Shaping a minibinder against a YkgJ family cysteine cluster protein

The binder covers a patch of helices, strands and loops on a YkgJ family cysteine cluster protein from a Planctomycetota bacterium. This surface mixes aromatic side chains with charged and polar ones, and the 84-residue minibinder meets it with its second and third helices. Structures and binding outcomes alike are computed here, not measured.

Target sequence: MADGKDKAEAAELLRQKRAGNWFADGVKFRCLAPECSDCCSGKRGEGYVWVNADEMEAIAGYLGLKFDKFTRTYIRQIEWSFSLIEKPNHDCIFLKDGGCSIYEVRPTQCRTYPFWPDIMRAPETWKREGEQCPGIGADAHVDGAEVERQLETDIEGRRRNSVE

Starting binder: QLTPEEEFARIFQEKKREFVEDHGSNYTKEDFKGFMQSMLDAFAEFVKELKLSDEEAEELRQELLVQLALFLLQMRRAKAARRQ

Folding the sequences together gives this model.
């Protein structure tokens, strides 16, 4: 029962998939990076970027750090999970000069945004997220199959963020 | 004479060895959460028993974080290798 929240979210998405998705015909979205980095910024207050051990190793390697040095410098433990730390203003620690300094090795959570279960739950939650992310509603089309692939990737990443 | 850090590291290594002996790469999520809980409990008792200052306890807690992350990585790799 320790990961029941993630399990419940996954089960709800499977039910939506079977019942036909509101996003079946796709959505409009384009990431406006590097001109936009709102998802990395602390303007929403304290946040969490959940990482699993494989992602921690990949980021450490990208930065040229030994794993223990990386972990001591950039990681905090929240209950049974690991998150990147934040700057005092709640910006992601890797937000630098308007962009993500580890873009090539971004955690799964960051790769799949905005295609997360809670954002994609209903058209209303998608529109609400668009108030925070200017890429939502932008001039590119993401078809429903790609949204599904991104959701599945995010669900698997969330599962991996709990200890196995 | 061992420092507190060295003494707790020995406790961690023994519990890690016991976990690997008991479960190998067949551990479940619940098994590893139990290990983490036992280490957090051991840490709390260790801090209390040695009357470590807040600063000493925080330094040791950071070391425990590193060791837990390293062990989890090792165990995930062992599980993945067995499945392939």
């Amino acid at each position: 029962m320790a990961d029941g929240k993630d399990k419940a979210e996954a089960a709800e998405l499977l039910r939506q998939k079977r019942a036909g998705n509101w996003f079946a015909d796709g959505v409009k979205f384009r990431c406006l990076a590097p001109e936009c980095s709102d998802c990395c910024s602390g303007k929403r207050g304290e946040g969490y970027v959940w990482v699993n051990a494989d992602e921690m190793e990949a980021i450490a390697g990208y930065l040229g750090l030994k794993f223990d040095k990386f972990t001591r410098t950039y990681i905090r433990q929240i209950e049974w999970s690991f998150s990147l730390i934040e700057k005092p203003n709640h910006d992601c620690i890797f937000l630098k000069d308007g962009g993500c300094s580890i873009y090539e090795v971004r955690p799964t959570q960051c790769r799949t945004y905005p295609f997360w279960p809670d954002i994609m739950r209903a058209p209303e939650t998608w529109k609400r997220e668009g108030e925070q992310c200017p890429g939502i509603g932008a001039d590119a089309h993401v078809d429903g199959a790609e949204v599904e692939r991104q959701l599945e990737t995010d669900i698997e990443g969330r599962r991996r963020n709990s200890v196995e | 004479q061992l420092t507190p850090e060295e003494e707790f590291a020995r406790i961690f290594q023994e519990k890690k060895r016991e976990f690997v002996e008991d479960h190998g790469s067949n551990y479940t999520k619940e098994d590893f959460k139990g290990f983490m809980q036992s280490m957090l409990d051991a840490f709390a008792e260790f801090v209390k028993e040695l009357k470590l200052s807040d600063e000493e306890a925080e330094e040791l807690r950071q070391e425990l974080l590193v060791q837990l992350a390293l062990f989890l990585l090792q165990m995930r790799r062992a599980k993945a290798a067995r499945r392939q």

1. What does R76T do to the starting design? On helix 3, binder R76 forms a salt bridge with target D54 but also lies near target R160. Result: Predicted binding is improved, and this candidate becomes the running best. T76 only grazes target D54, so relieving the repulsion between the arginines probably outweighs losing the salt bridge.

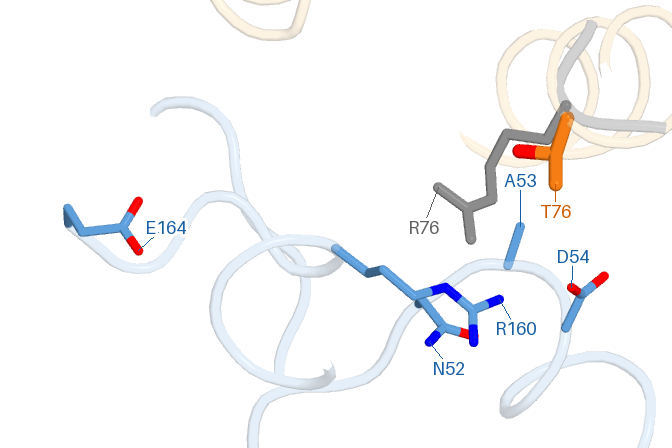
R76T near target A53, D54 and R160, with the old side chain gray, the new one orange and target residues blue. These views use one predicted model apiece and draw its polar contacts as dashes; a bond that most other predictions lack is treated as absent in the text.

2. How does E63Q+R77S fare? Both binder residues make salt bridges from helix 3, E63 with target R72 and R77 with target E57. Result: Predicted binding is greatly reduced, and the running best stands. The candidate cannot be placed reliably on the target. Losing both charge pairs is a plausible cause, though their shares cannot be separated.

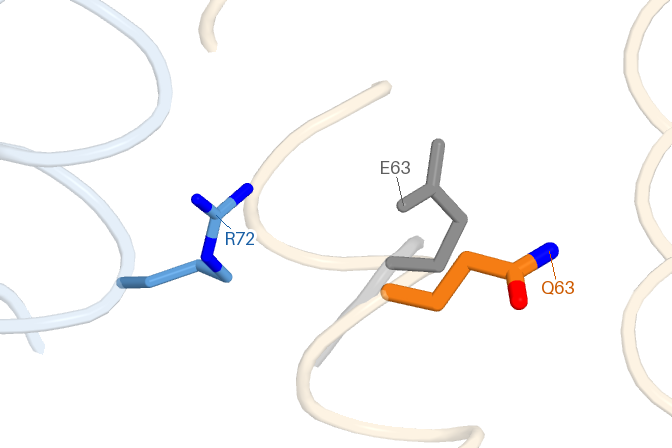
E63Q beside target R72.

3. What follows from L72V+L73H on helix 3? Binder L72 rests against target A53 and F82, and binder L73 against target A53, E57 and F67. Result: The candidate is expected to be a weaker binder and is set aside. Its bound position is uncertain, but a shorter valine and a more polar histidine may cover this largely nonpolar patch less well than leucines.

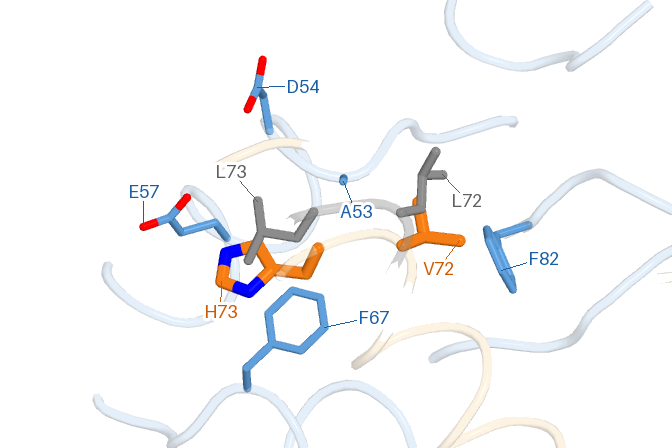
L72V+L73H with target A53, E57, F67 and F82.

4. What is the effect of A69S+L73A? Binder A69 sits against target F67 and F82, one helical turn from binder L73, which meets target A53, E57 and F67. Result: Predicted binding is much weaker, and neither mutation is kept. No dependable model of the complex emerges. Serine puts a hydroxyl where aromatic rings would lie, and alanine removes most of the leucine, so either could undermine hydrophobic packing.

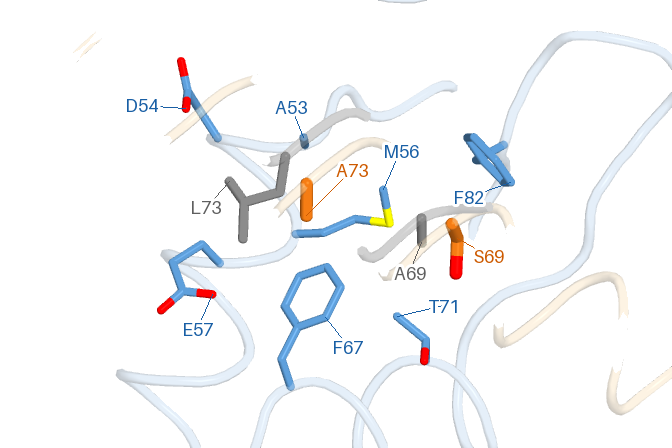
A69S+L73A with target A53, E57, F67 and F82.

5. How does the design respond to L65S+R77H? On helix 3, binder L65 contacts target T71, I75, Q77 and F82, while binder R77 pairs with target E57. Result: Predicted binding is greatly improved, and both mutations are carried forward. S65 lies against target Q77 and hydrogen-bonds to it, and H77 hydrogen-bonds to target E57. A small hydroxyl may suit the glutamine's amide better than leucine does, while histidine keeps the glutamate partnered, but neither is tested alone.

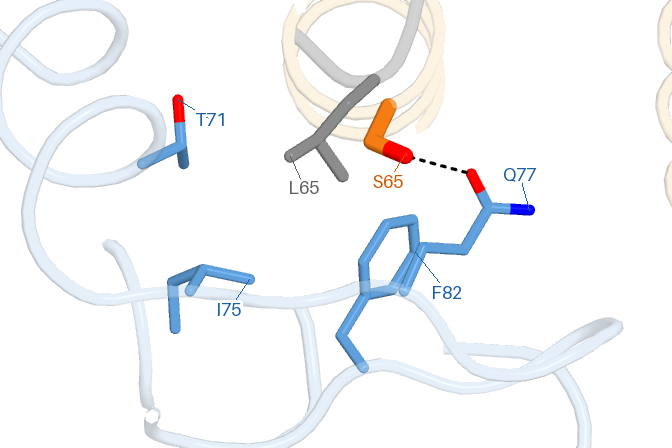
L65S among target T71, I75, Q77 and F82.

6. What happens with K29A+L70A? Binder K29, on helix 2, hydrogen-bonds to the backbone of target R159 and leans on target V163. Binder L70, on helix 3, meets target F67. Result: Predicted binding is stronger, giving a new running best. The alanines only brush target V163 and F67, respectively, so the contacts do not explain the gain.

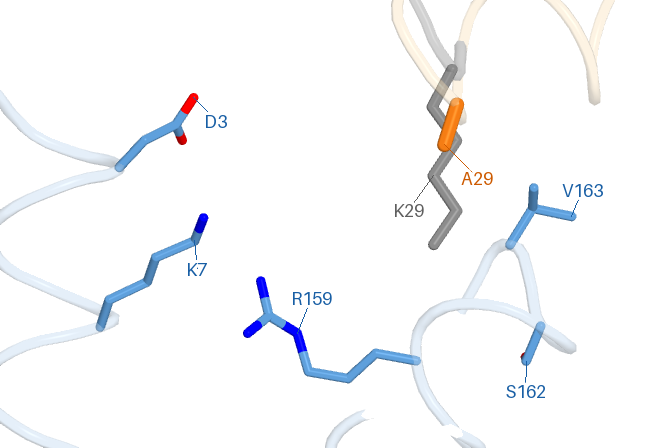
K29A near target K7, R159, S162 and V163.

7. Where does Q37M+V66L lead? Binder Q37, on helix 2, lightly touches target W80, and binder V66, on helix 3, sits against target D68 and R72. Result: Predicted binding is reduced, so the running best stays. M37 settles against target W80, L66 trades target D68 for T71, and binder A69 loses its contact with target T71. The larger leucine may crowd its neighbor, though methionine could also contribute.

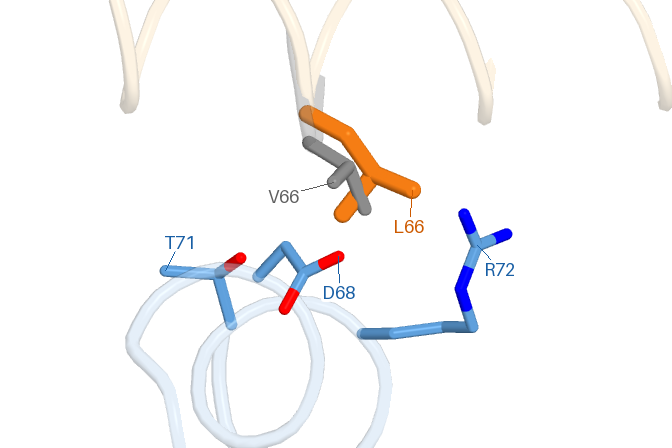
V66L with target D68, T71 and R72.

8. What does M36W+V66W change? Binder M36, on helix 2, lies against target W80 and F82, and binder V66 against target D68 and R72. Result: This candidate is expected to be a far weaker binder and is dropped. W36 additionally reaches target Q77 and V163, and W66 hydrogen-bonds to the backbone of target T71. However, binder R61 loses its hydrogen bond to target Q77, and binder A69 parts from target T71. The bulky rings probably make their contacts at the expense of the surrounding fit.

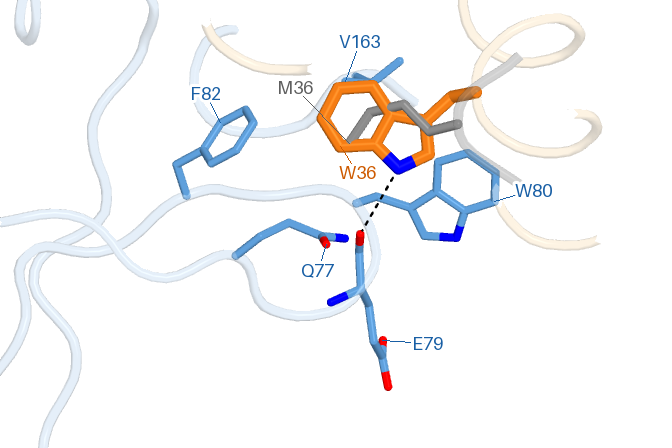
M36W with target Q77, W80, F82 and V163.

9. How does R61F compare with the running best? Binder R61, on helix 3, hydrogen-bonds to target Q77. Result: Predicted binding is sharply reduced, and arginine stays. The candidate has no reliable placement on the target. Phenylalanine offers neither a hydrogen-bond donor nor a charge, which suggests that the arginine's polar interactions matter.

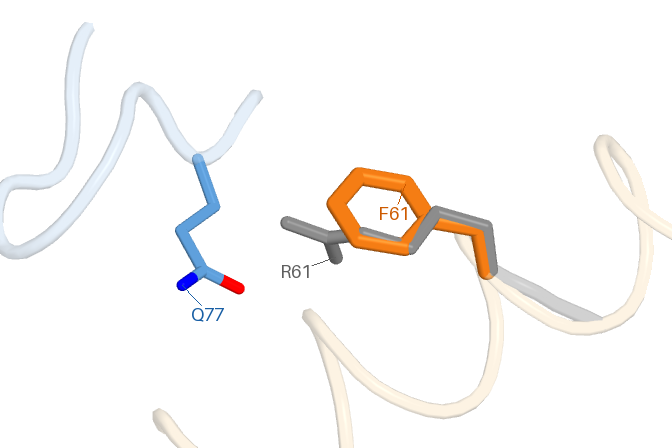
R61F, overlaid on the earlier design's pose, beside target Q77.

10. What comes of K33E+T76N? Binder K33, on helix 2, rests on target W80, while binder T76 skims target A53 and D54. Result: Predicted binding is weaker, and the pair is discarded. E33 contacts target W80 and V163, and N76 hydrogen-bonds to the backbone of target E164. Other contacts appear too, but binder A69 loses target T71. One possible cost is placing a negative charge near the target's acidic C-terminal end.

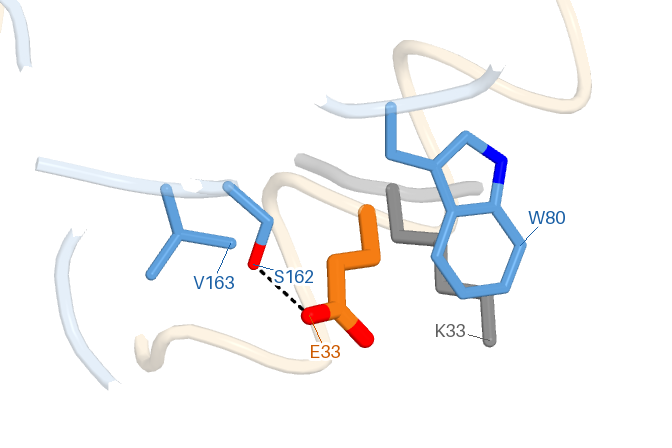
K33E near target W80, S162 and V163.

11. What does A29P+L68N bring? Binder A29 has only a faint contact with target V163, as does binder L68, on helix 3, with target Q77 and F82. Result: Predicted binding is much weaker, leaving the running best in place. P29 still grazes target V163 and N68 hydrogen-bonds to target Q77, but the binder shifts and its R61 loses that same partner. Asparagine may compete for the glutamine, or proline may distort helix 2.

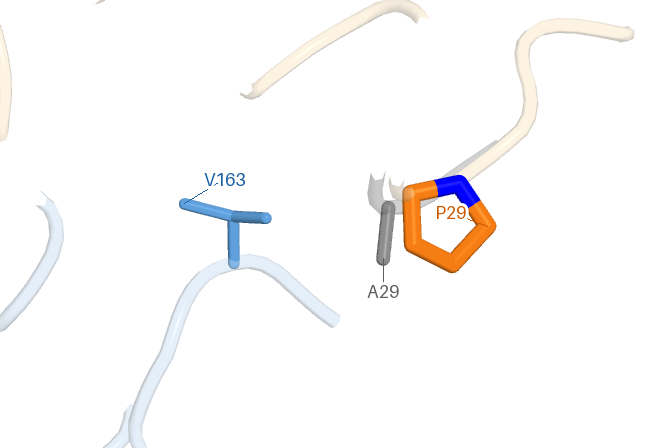
A29P beside target V163.

12. How does K33F+R61L turn out? Binder K33 lies on target W80, and binder R61 hydrogen-bonds to target Q77. Result: The candidate is expected to be a much weaker binder and is not kept. Its contacts cannot be modelled with confidence. As with R61F, losing the arginine's hydrogen bond is a likely cause, although K33F may add to the effect.

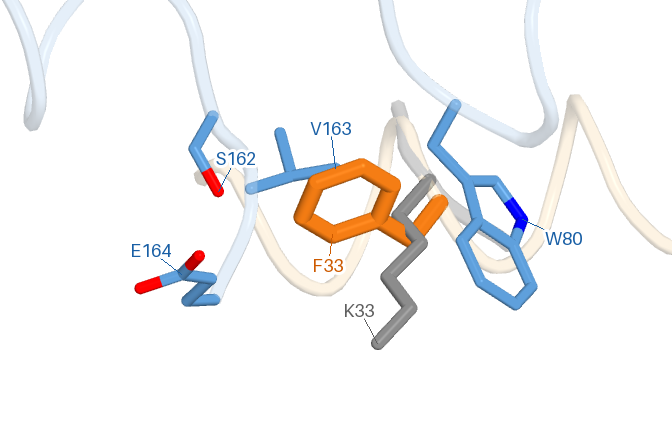
K33F, overlaid on the earlier design's pose, near target W80, V163 and E164.

13. What happens with L40M+Q62K? Binder L40, on helix 2, just reaches target Q77 and E79, while binder Q62, on helix 3, has no consistent partner on the target. Result: Predicted binding is improved, and both mutations join the running best. K62 lies along target R72 and hydrogen-bonds to the backbone of target I75, whereas M40 makes only light contacts. Lysine's reach to the backbone seems the likelier explanation, but its effect is not isolated.

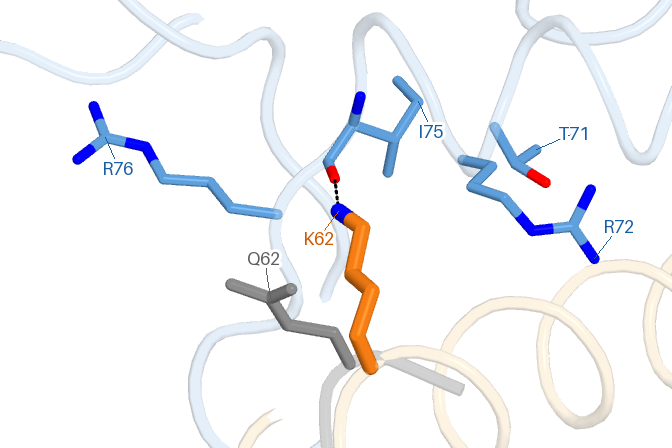
Q62K with target T71, R72, I75 and R76.

14. What is the outcome of K62V+L73I? Binder K62 engages target R72 and I75, and binder L73 covers target A53, E57 and F67. Result: Predicted binding is greatly reduced, and the running best holds. I73 keeps the leucine's partners, but V62 loses the backbone hydrogen bond and scarcely reaches target R72. Binder R61 also lets go of target Q77. These lost bonds probably matter, though isoleucine's different branching could play a part.

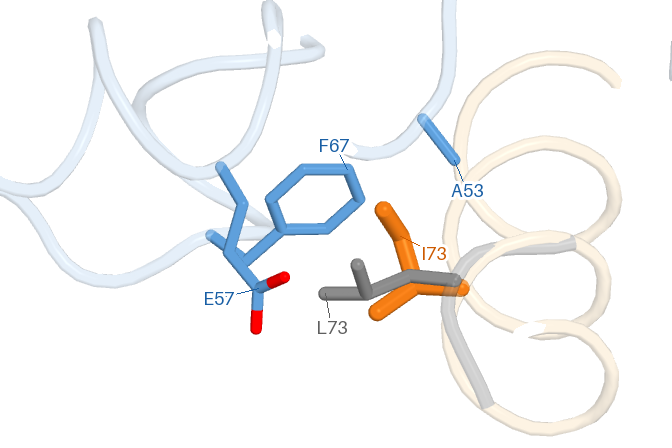
L73I against target A53, E57 and F67.

15. How does E63D+A70L fare? Binder E63 forms a salt bridge with target R72, and binder A70 lightly touches target F67. Result: Predicted binding is essentially unchanged, and the running best is retained. D63 keeps the salt bridge, L70 rests on target F67 again, and binder E59 also pairs with target R72. Both positions may tolerate these swaps, or their effects may cancel.

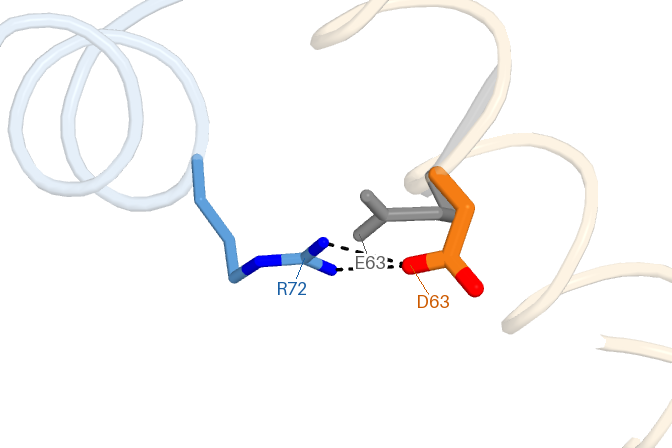
E63D beside target R72.

The best design overall is candidate 13, which carries K29A+L40M+Q62K+L65S+L70A+R76T+R77H and is expected to be a far stronger binder than the starting design.

Final binder: QLTPEEEFARIFQEKKREFVEDHGSNYTAEDFKGFMQSMMDAFAEFVKELKLSDEEAEELRKELSVQLAAFLLQMTHAKAARRQ

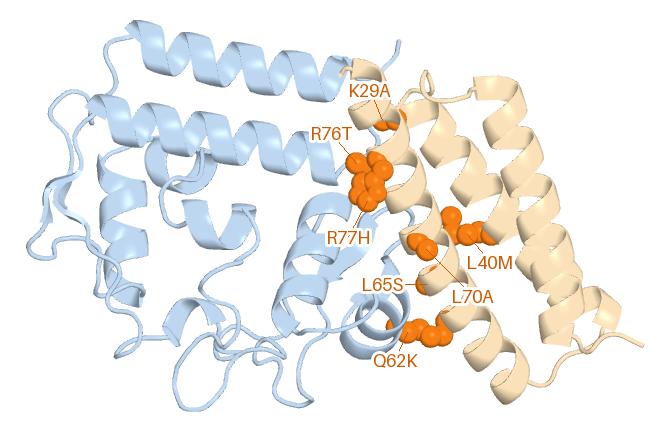
The final complex, with the target pale blue, the binder pale orange and side chains that differ from the start as orange spheres.

The predictions favor an interface carried mainly by binder helix 3. One stretch calls for hydrogen-bonding side chains: binder R61 and S65 for target Q77, and binder K62 for the backbone of target I75. Of these, R61 has the most direct support. Alongside them, compact nonpolar residues at binder positions 66 and 69 and leucines at 72 and 73 cover the surface around target A53, F67, T71 and F82. An acid at binder position 63 pairs with target R72, and a hydrogen-bond donor at 77 serves target E57. From helix 2, binder M36 and K33 rest on target W80, with K33 also forming a salt bridge to target E164 in the final model.

The predictions disfavor arginine at binder position 76, near target R160, and nonpolar replacements at 61. Paired mutations also argue, less directly, against extra bulk at binder positions 36 and 66, small or polar residues at 73, and removing both salt-bridging side chains at 63 and 77 together. Added contacts do not ensure stronger predicted binding, especially when they cost the hydrogen bond between binder R61 and target Q77.